The target is EDC57_2342, a UPF0102 family protein from Pseudomonadota.

Target sequence: MRGGDAAGRGRMGEEAALAHLRGHGLRLIARNHRCRAGEIDLVMAEGEVVVFVEVRLRRRSDYGSALESVDARKQRRIAEAARHFLAGHPELARRPARFDVVAVEPSAGGLACRWIRDAFRC

Its site spans strand, helix and loop segments, where arginines sit beside hydrophobic side chains. The binder is a nanobody, examined here as a ranked series of variants.

Starting sequence: EVQLVESGGGLVQAGGSLRLFCAASGFTSEFTVIAWLRQAPGKRREWVADILGDEDARYADSVKDRFTISRDNAKNTVSLQMNSLKPEDTAIYFCARQAPGGSGISSRRDDAYDYWGQGTQVTVSS

A model of the two together, with the target as the first chain:
Amino acid sequence: MRGGDAAGRGRMGEEAALAHLRGHGLRLIARNHRCRAGEIDLVMAEGEVVVFVEVRLRRRSDYGSALESVDARKQRRIAEAARHFLAGHPELARRPARFDVVAVEPSAGGLACRWIRDAFRC
Amino acid sequence: EVQLVESGGGLVQAGGSLRLFCAASGFTSEFTVIAWLRQAPGKRREWVADILGDEDARYADSVKDRFTISRDNAKNTVSLQMNSLKPEDTAIYFCARQAPGGSGISSRRDDAYDYWGQGTQVTVSS
Repeated sequence: MRGGDAAGRGRMGEEAALAHLRGHGLRLIARNHRCRAGEIDLVMAEGEVVVFVEVRLRRRSDYGSALESVDARKQRRIAEAARHFLAGHPELARRPARFDVVAVEPSAGGLACRWIRDAFRC
Repeated sequence: EVQLVESGGGLVQAGGSLRLFCAASGFTSEFTVIAWLRQAPGKRREWVADILGDEDARYADSVKDRFTISRDNAKNTVSLQMNSLKPEDTAIYFCARQAPGGSGISSRRDDAYDYWGQGTQVTVSS
């Protein structure tokens, strides 16, 4: 069985977020980093800054501000995955880092992205 | 100890193809931008393409859709596939590693790179 609907929408949302960030000059370091405690959707570079990105897919029924908030439990999981990623890459661990969110929602022309820089701190 | 070694250059007729290789040693190249630059006779060195990670590739407009940069992390090697070659592609091709503070203006500044290969000659005859 393929998880076509959920996995396909997730890939479309991630691709939209990636395209959006690349259009603003960011470069992709890695995607879909996973560890036991959590996962990171995109790891990007903005100059020397390592940017850990959470991609949130909004459905039409999700209208409201819930997409912009990443709850504390999710923040901890993302932070743990970021630490795991940096532990394997000492050259990146010395660089400044931050956590961003890209909210992705359907729109008339396809997918629209809202990029929230520095969305939470750990 | 950091070294970059290019190979794959040669003579080819217009319309032909070549594949260049850049073998990296002394560092893990996956998380550093590796670029190809070229210098034609009598011209300044110009940026051609670069790659970060497995898939974040950028190209100069003059080679877009003809050249493809890729990385083989198992061999710590970056390659440049050059198709539909033109006489104006004739140059010495260098691979280079982006210096930590070199981001942002990499295509126009030699000081954006801290290590360079020796270069490999590509000659495209008409």

Every structure and binding outcome below comes from computation, not from experiment. Numbering is sequential along each chain and follows no antibody scheme. Replacements always refer to the binder and lie in its complementarity-determining regions (CDRs). Each candidate is made from, and compared with, the current lead, initially the starting design.

## Candidate 1: L52F + E55Y

In CDR2, L52 rests against target R27, while E55 contacts target L28 and forms a salt bridge with target R31. The pair of replacements is predicted to boost binding, and this candidate becomes the current lead.

F52 reaches target I29 and A45 as well as R27. Y55 gives up the salt bridge but hydrogen-bonds to the backbone of target L28. Binder P100 gains a backbone hydrogen bond with target E48, whereas binder D56 loses its packing against target R27 and L28 and its hydrogen bond to the latter. The phenyl ring's wider hydrophobic coverage may outweigh these losses, although neither replacement is tested alone.

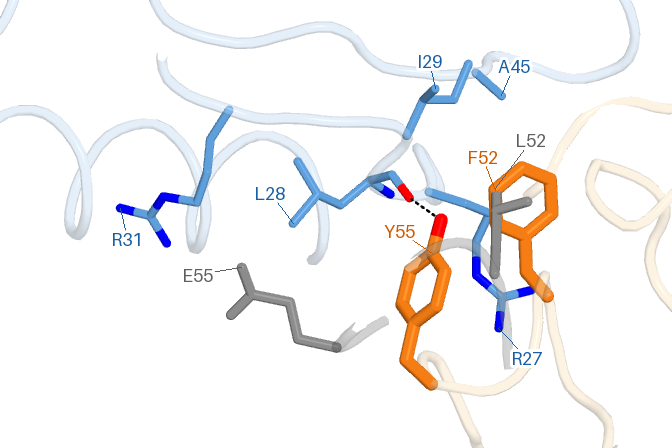
L52F + E55Y beside target R27, L28, I29, R31 and A45, with old side chains gray, new ones orange and target residues blue. Only one of the repeated predictions is pictured each time, with dashes for its possible hydrogen bonds; only those that persist from model to model count as bonds in the text.

## Candidate 2: Y55L + D56Y

Y55 lies against target L28 and bonds to its backbone, and D56 forms salt bridges with target R22 and R27. Replacing both is predicted to diminish binding greatly. No reliable pose emerges, but losing an acid between two arginines is a plausible cause.

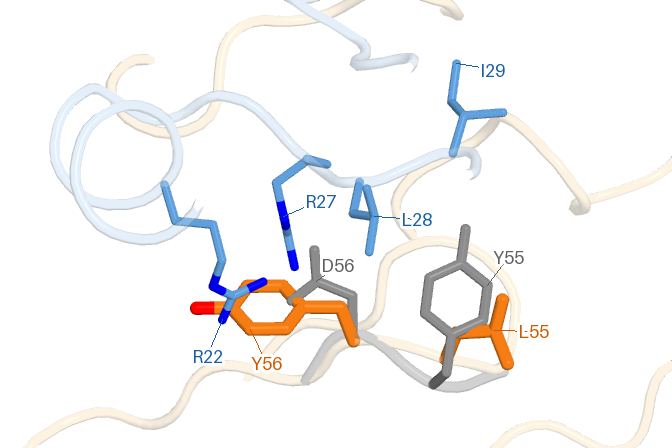
Y55L + D56Y overlaid on the current lead's pose, near target R22, R27, L28 and I29.

## Candidate 3: E30R + Y55E

E30, in CDR1, has no consistent target partner; Y55, which contacts target L28, returns to glutamate. A large boost in binding is predicted, and the current lead now carries E30R + L52F.

E55 recovers its salt bridge with target R31, while R30 only grazes target H89 and E91. Binder F31, F52 and D56 add packing against target E91, L28 and R27, respectively. The gain may reflect the restored charge pair, the removal of an acid near target E91, or both.

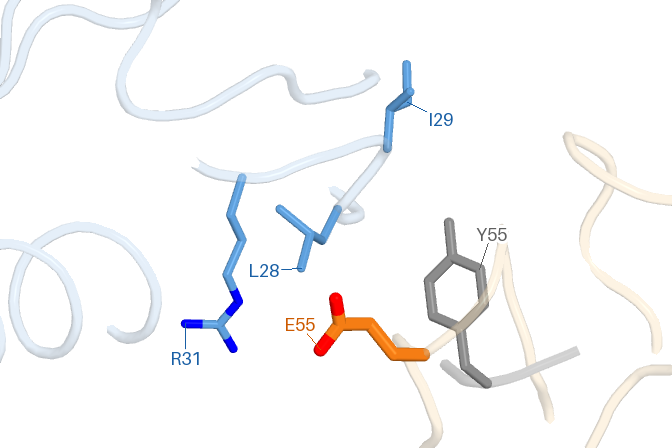
Y55E with target L28, I29 and R31.

## Candidate 4: F31W + D56T

F31, in CDR1, nestles among target I29, H89, E91 and L92, and its backbone bonds to target R95. D56 bridges target R22 and R27 and bonds to the backbone of target L28. The combination is predicted to be very harmful, leaving the binder without a dependable placement. Tryptophan may be too bulky, and threonine cannot form salt bridges.

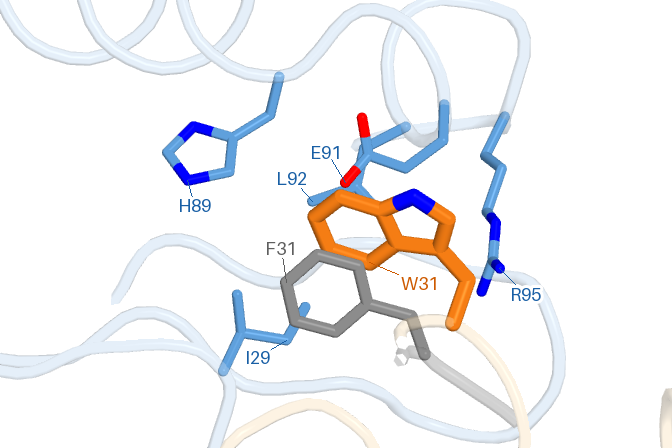
F31W overlaid on the current lead's pose, among target I29, H89, E91, L92 and R95.

## Candidate 5: F31D + D50W

F31 covers the patch around target I29 and L92, and D50, in CDR2, pairs with target R27. Predicted binding diminishes sharply, and the pose is unresolved. The likely costs are a charge placed against hydrophobic residues and a bulky ring in place of a salt bridge.

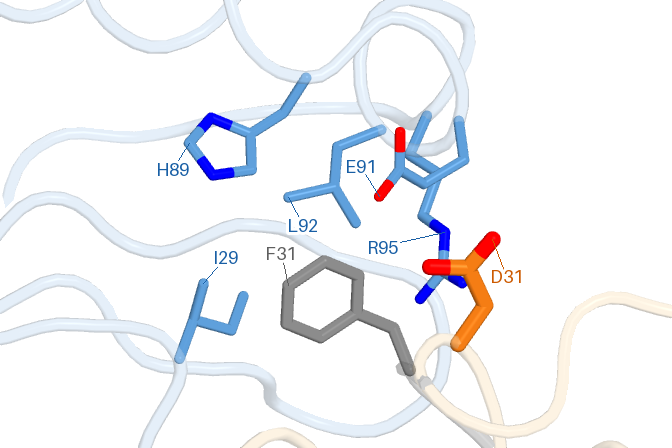
F31D overlaid on the current lead's pose, facing target I29, H89, E91, L92 and R95.

## Candidate 6: F31V + E55F

F31 occupies the same patch, while E55 pairs with target R31. These replacements are predicted to be strongly harmful. New contacts cannot be assigned, but valine may be too short to span the patch, and phenylalanine offers the arginine no countercharge.

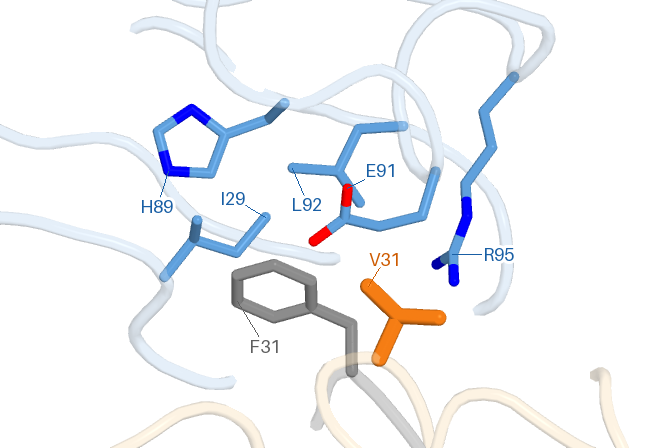
F31V overlaid on the current lead's pose, with target I29, H89, E91, L92 and R95.

## Candidate 7: E55M + G104E

E55 engages target L28 and R31, and G104, in CDR3, just brushes target G25. Binding is predicted to diminish greatly. E104 settles against target G25, but M55 holds no persistent contact, suggesting that the added packing cannot repay the lost salt bridge.

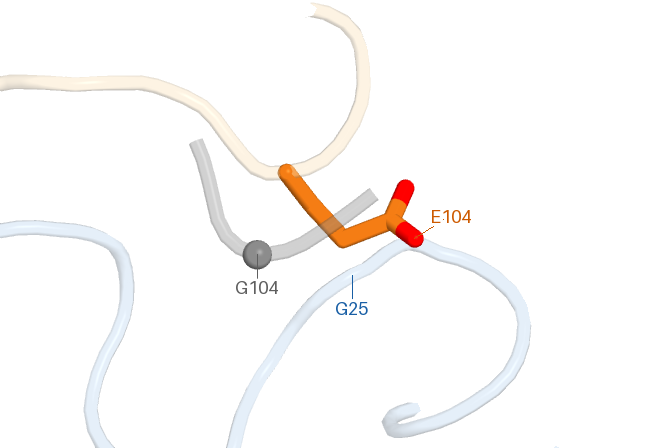
G104E next to target G25.

## Candidate 8: F31M + A57D

F31 contacts target I29, H89, E91 and L92; A57, in CDR2, bonds through its backbone to target R22. This pair is predicted to be harmful.

M31 keeps most of the packing but loses target H89 and the backbone bond to target R95. D57 retains the bond to target R22 without gaining a salt bridge. Flexible methionine may be only a partial substitute for the ring, though a cost from D57 cannot be excluded.

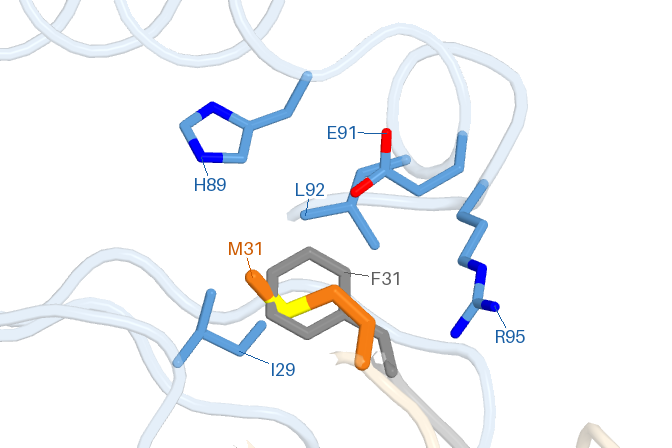
F31M amid target I29, H89, E91, L92 and R95.

## Candidate 9: I51D + G101D

I51, in CDR2, scarcely reaches target R27, and the backbone of G101, in CDR3, bonds to target E48. The predicted harm is large, and no trustworthy pose results. D101 could repel target E48 or restrict the loop, while D51 could disturb the nanobody's own packing.

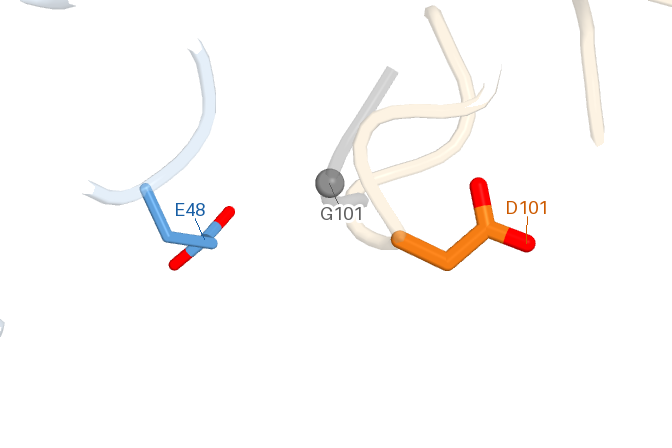
G101D overlaid on the current lead's pose, beside target E48.

## Candidate 10: F52L + R58Q

F52 spans target R27, L28, I29 and A45. R58, also in CDR2, leans on target R27 and bonds to the backbone of target R22, despite sharing their positive charge. Together the replacements are predicted to diminish binding.

L52 reaches only target R27 and I29, and Q58 keeps its packing but loses the hydrogen bond. Target E91 gains a bond to the backbone of binder T28 and loses its packing with binder F31. Reduced coverage and the missing bond at position 58 appear to outweigh any relief of repulsion.

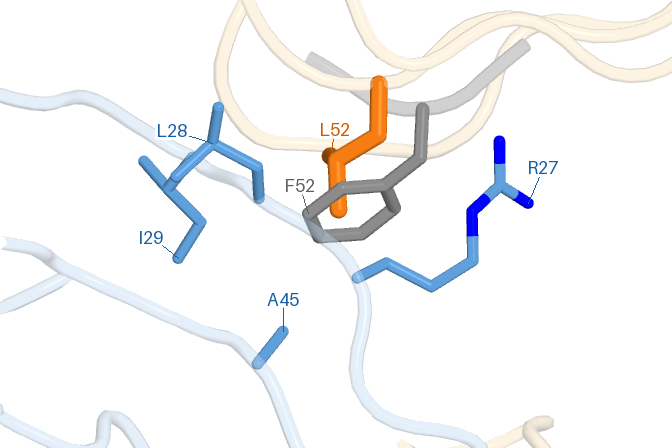
F52L against target R27, L28, I29 and A45.

## Candidate 11: I51P + E55H

I51 makes marginal contact with target R27, while E55 pairs with target R31. The candidate is predicted to bind far more weakly, and its placement is uncertain. Proline may distort CDR2, and histidine lacks the negative charge that complements the arginine.

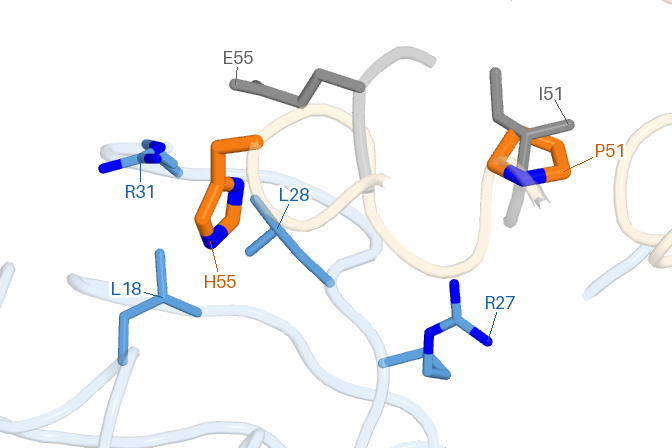
I51P + E55H overlaid on the current lead's pose, near target L18, R27, L28 and R31.

## Candidate 12: D50I + I105V

D50 forms a salt bridge with target R27, and I105, in CDR3, rests on target G25. Changing both is predicted to be very harmful and yields no credible pose. Loss of the acid, shared with candidate 5, is a likely factor, although the shorter valine may also contribute.

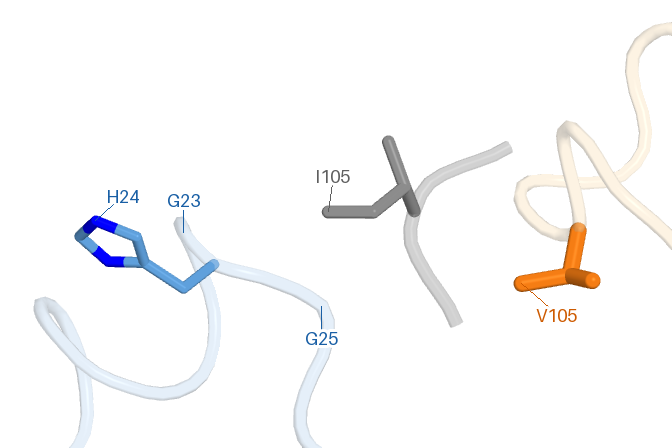
I105V overlaid on the current lead's pose, beside target G23, H24 and G25.

## Candidate 13: R30P + D56R

R30 lightly touches target H89 and E91, and D56 pairs with target R22 and R27. Greatly diminished binding is predicted, with no well-defined complex. R56 would presumably repel both arginines, and proline may reshape CDR1.

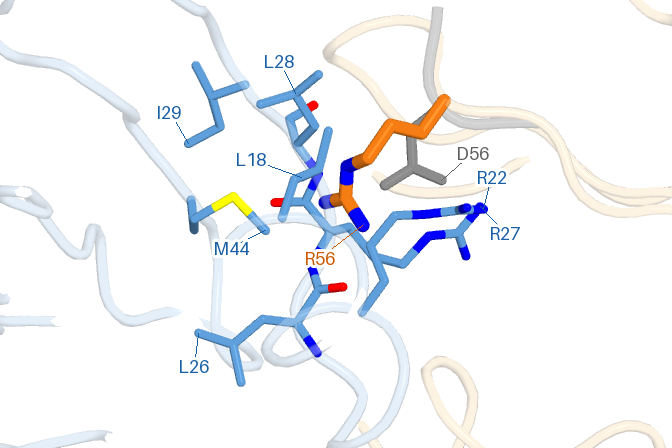
D56R overlaid on the current lead's pose, with target residues including R22, R27 and L28.

## Candidate 14: R58N + S103G

R58 contacts target R27 and the backbone of target R22; S103, in CDR3, has no stable partner. The pair is predicted to be strongly harmful. Without a reliable pose, contacts cannot settle the cause: asparagine may be too short, or glycine may loosen the loop.

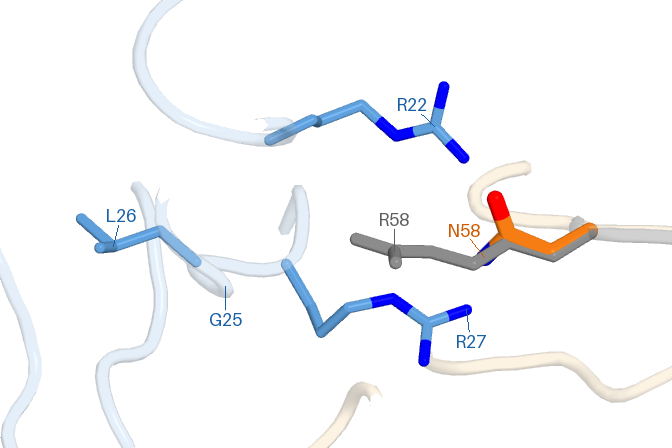
R58N overlaid on the current lead's pose, near target R22, G25, L26 and R27.

## Candidate 15: I51Q + D56Y

I51 skims target R27, while D56 bridges target R22 and R27. Binding is predicted to diminish steeply, and the binder cannot be placed with confidence. As in candidate 2, a bulky neutral ring probably cannot stand in for the acid, though glutamine may add its own cost.

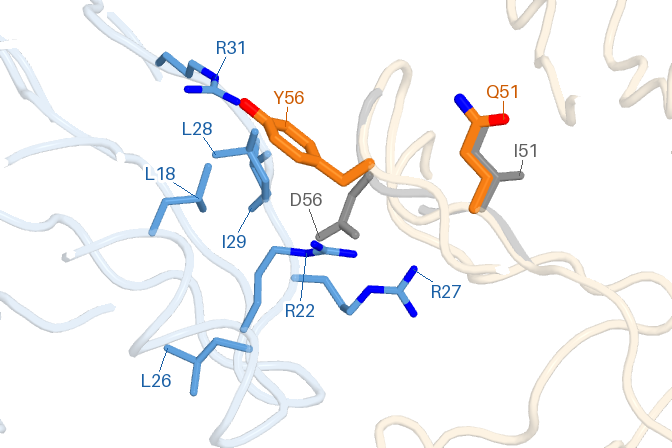
I51Q + D56Y overlaid on the current lead's pose, with target residues including R22, R27, L28 and R31.

## What the predictions favor

Candidate 3 ranks best overall, differing from the start by E30R + L52F. It is predicted to bind far better than the starting design, with a moderately confident interface.

Final sequence: EVQLVESGGGLVQAGGSLRLFCAASGFTSRFTVIAWLRQAPGKRREWVADIFGDEDARYADSVKDRFTISRDNAKNTVSLQMNSLKPEDTAIYFCARQAPGGSGISSRRDDAYDYWGQGTQVTVSS

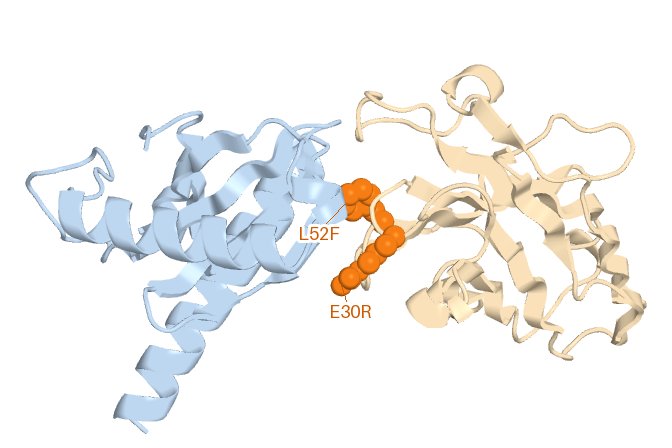
The whole final complex, with the target pale blue, the binder pale orange and the E30R + L52F side chains as orange spheres.

The predictions favor an acidic CDR2 facing the target's arginines: binder D50 with target R27, binder D56 with target R22 and R27, and binder E55 with target R31. Tyrosine can be accommodated at position 55, but the best design has glutamate. Phenylalanines at binder positions 31 and 52 cover the hydrophobic surface around target I29, and arginine at position 30 may suit the neighborhood of target E91 better than an acid does.

Supporting contacts come from the long side chain of binder R58, the backbones of binder A57 and G101, and binder I105 against target G25. The predictions argue against removing these CDR2 acids, resizing either phenylalanine, shortening R58, or putting polar residues or proline at position 51. Because every replacement is tested in a pair, each single-position preference remains an inference.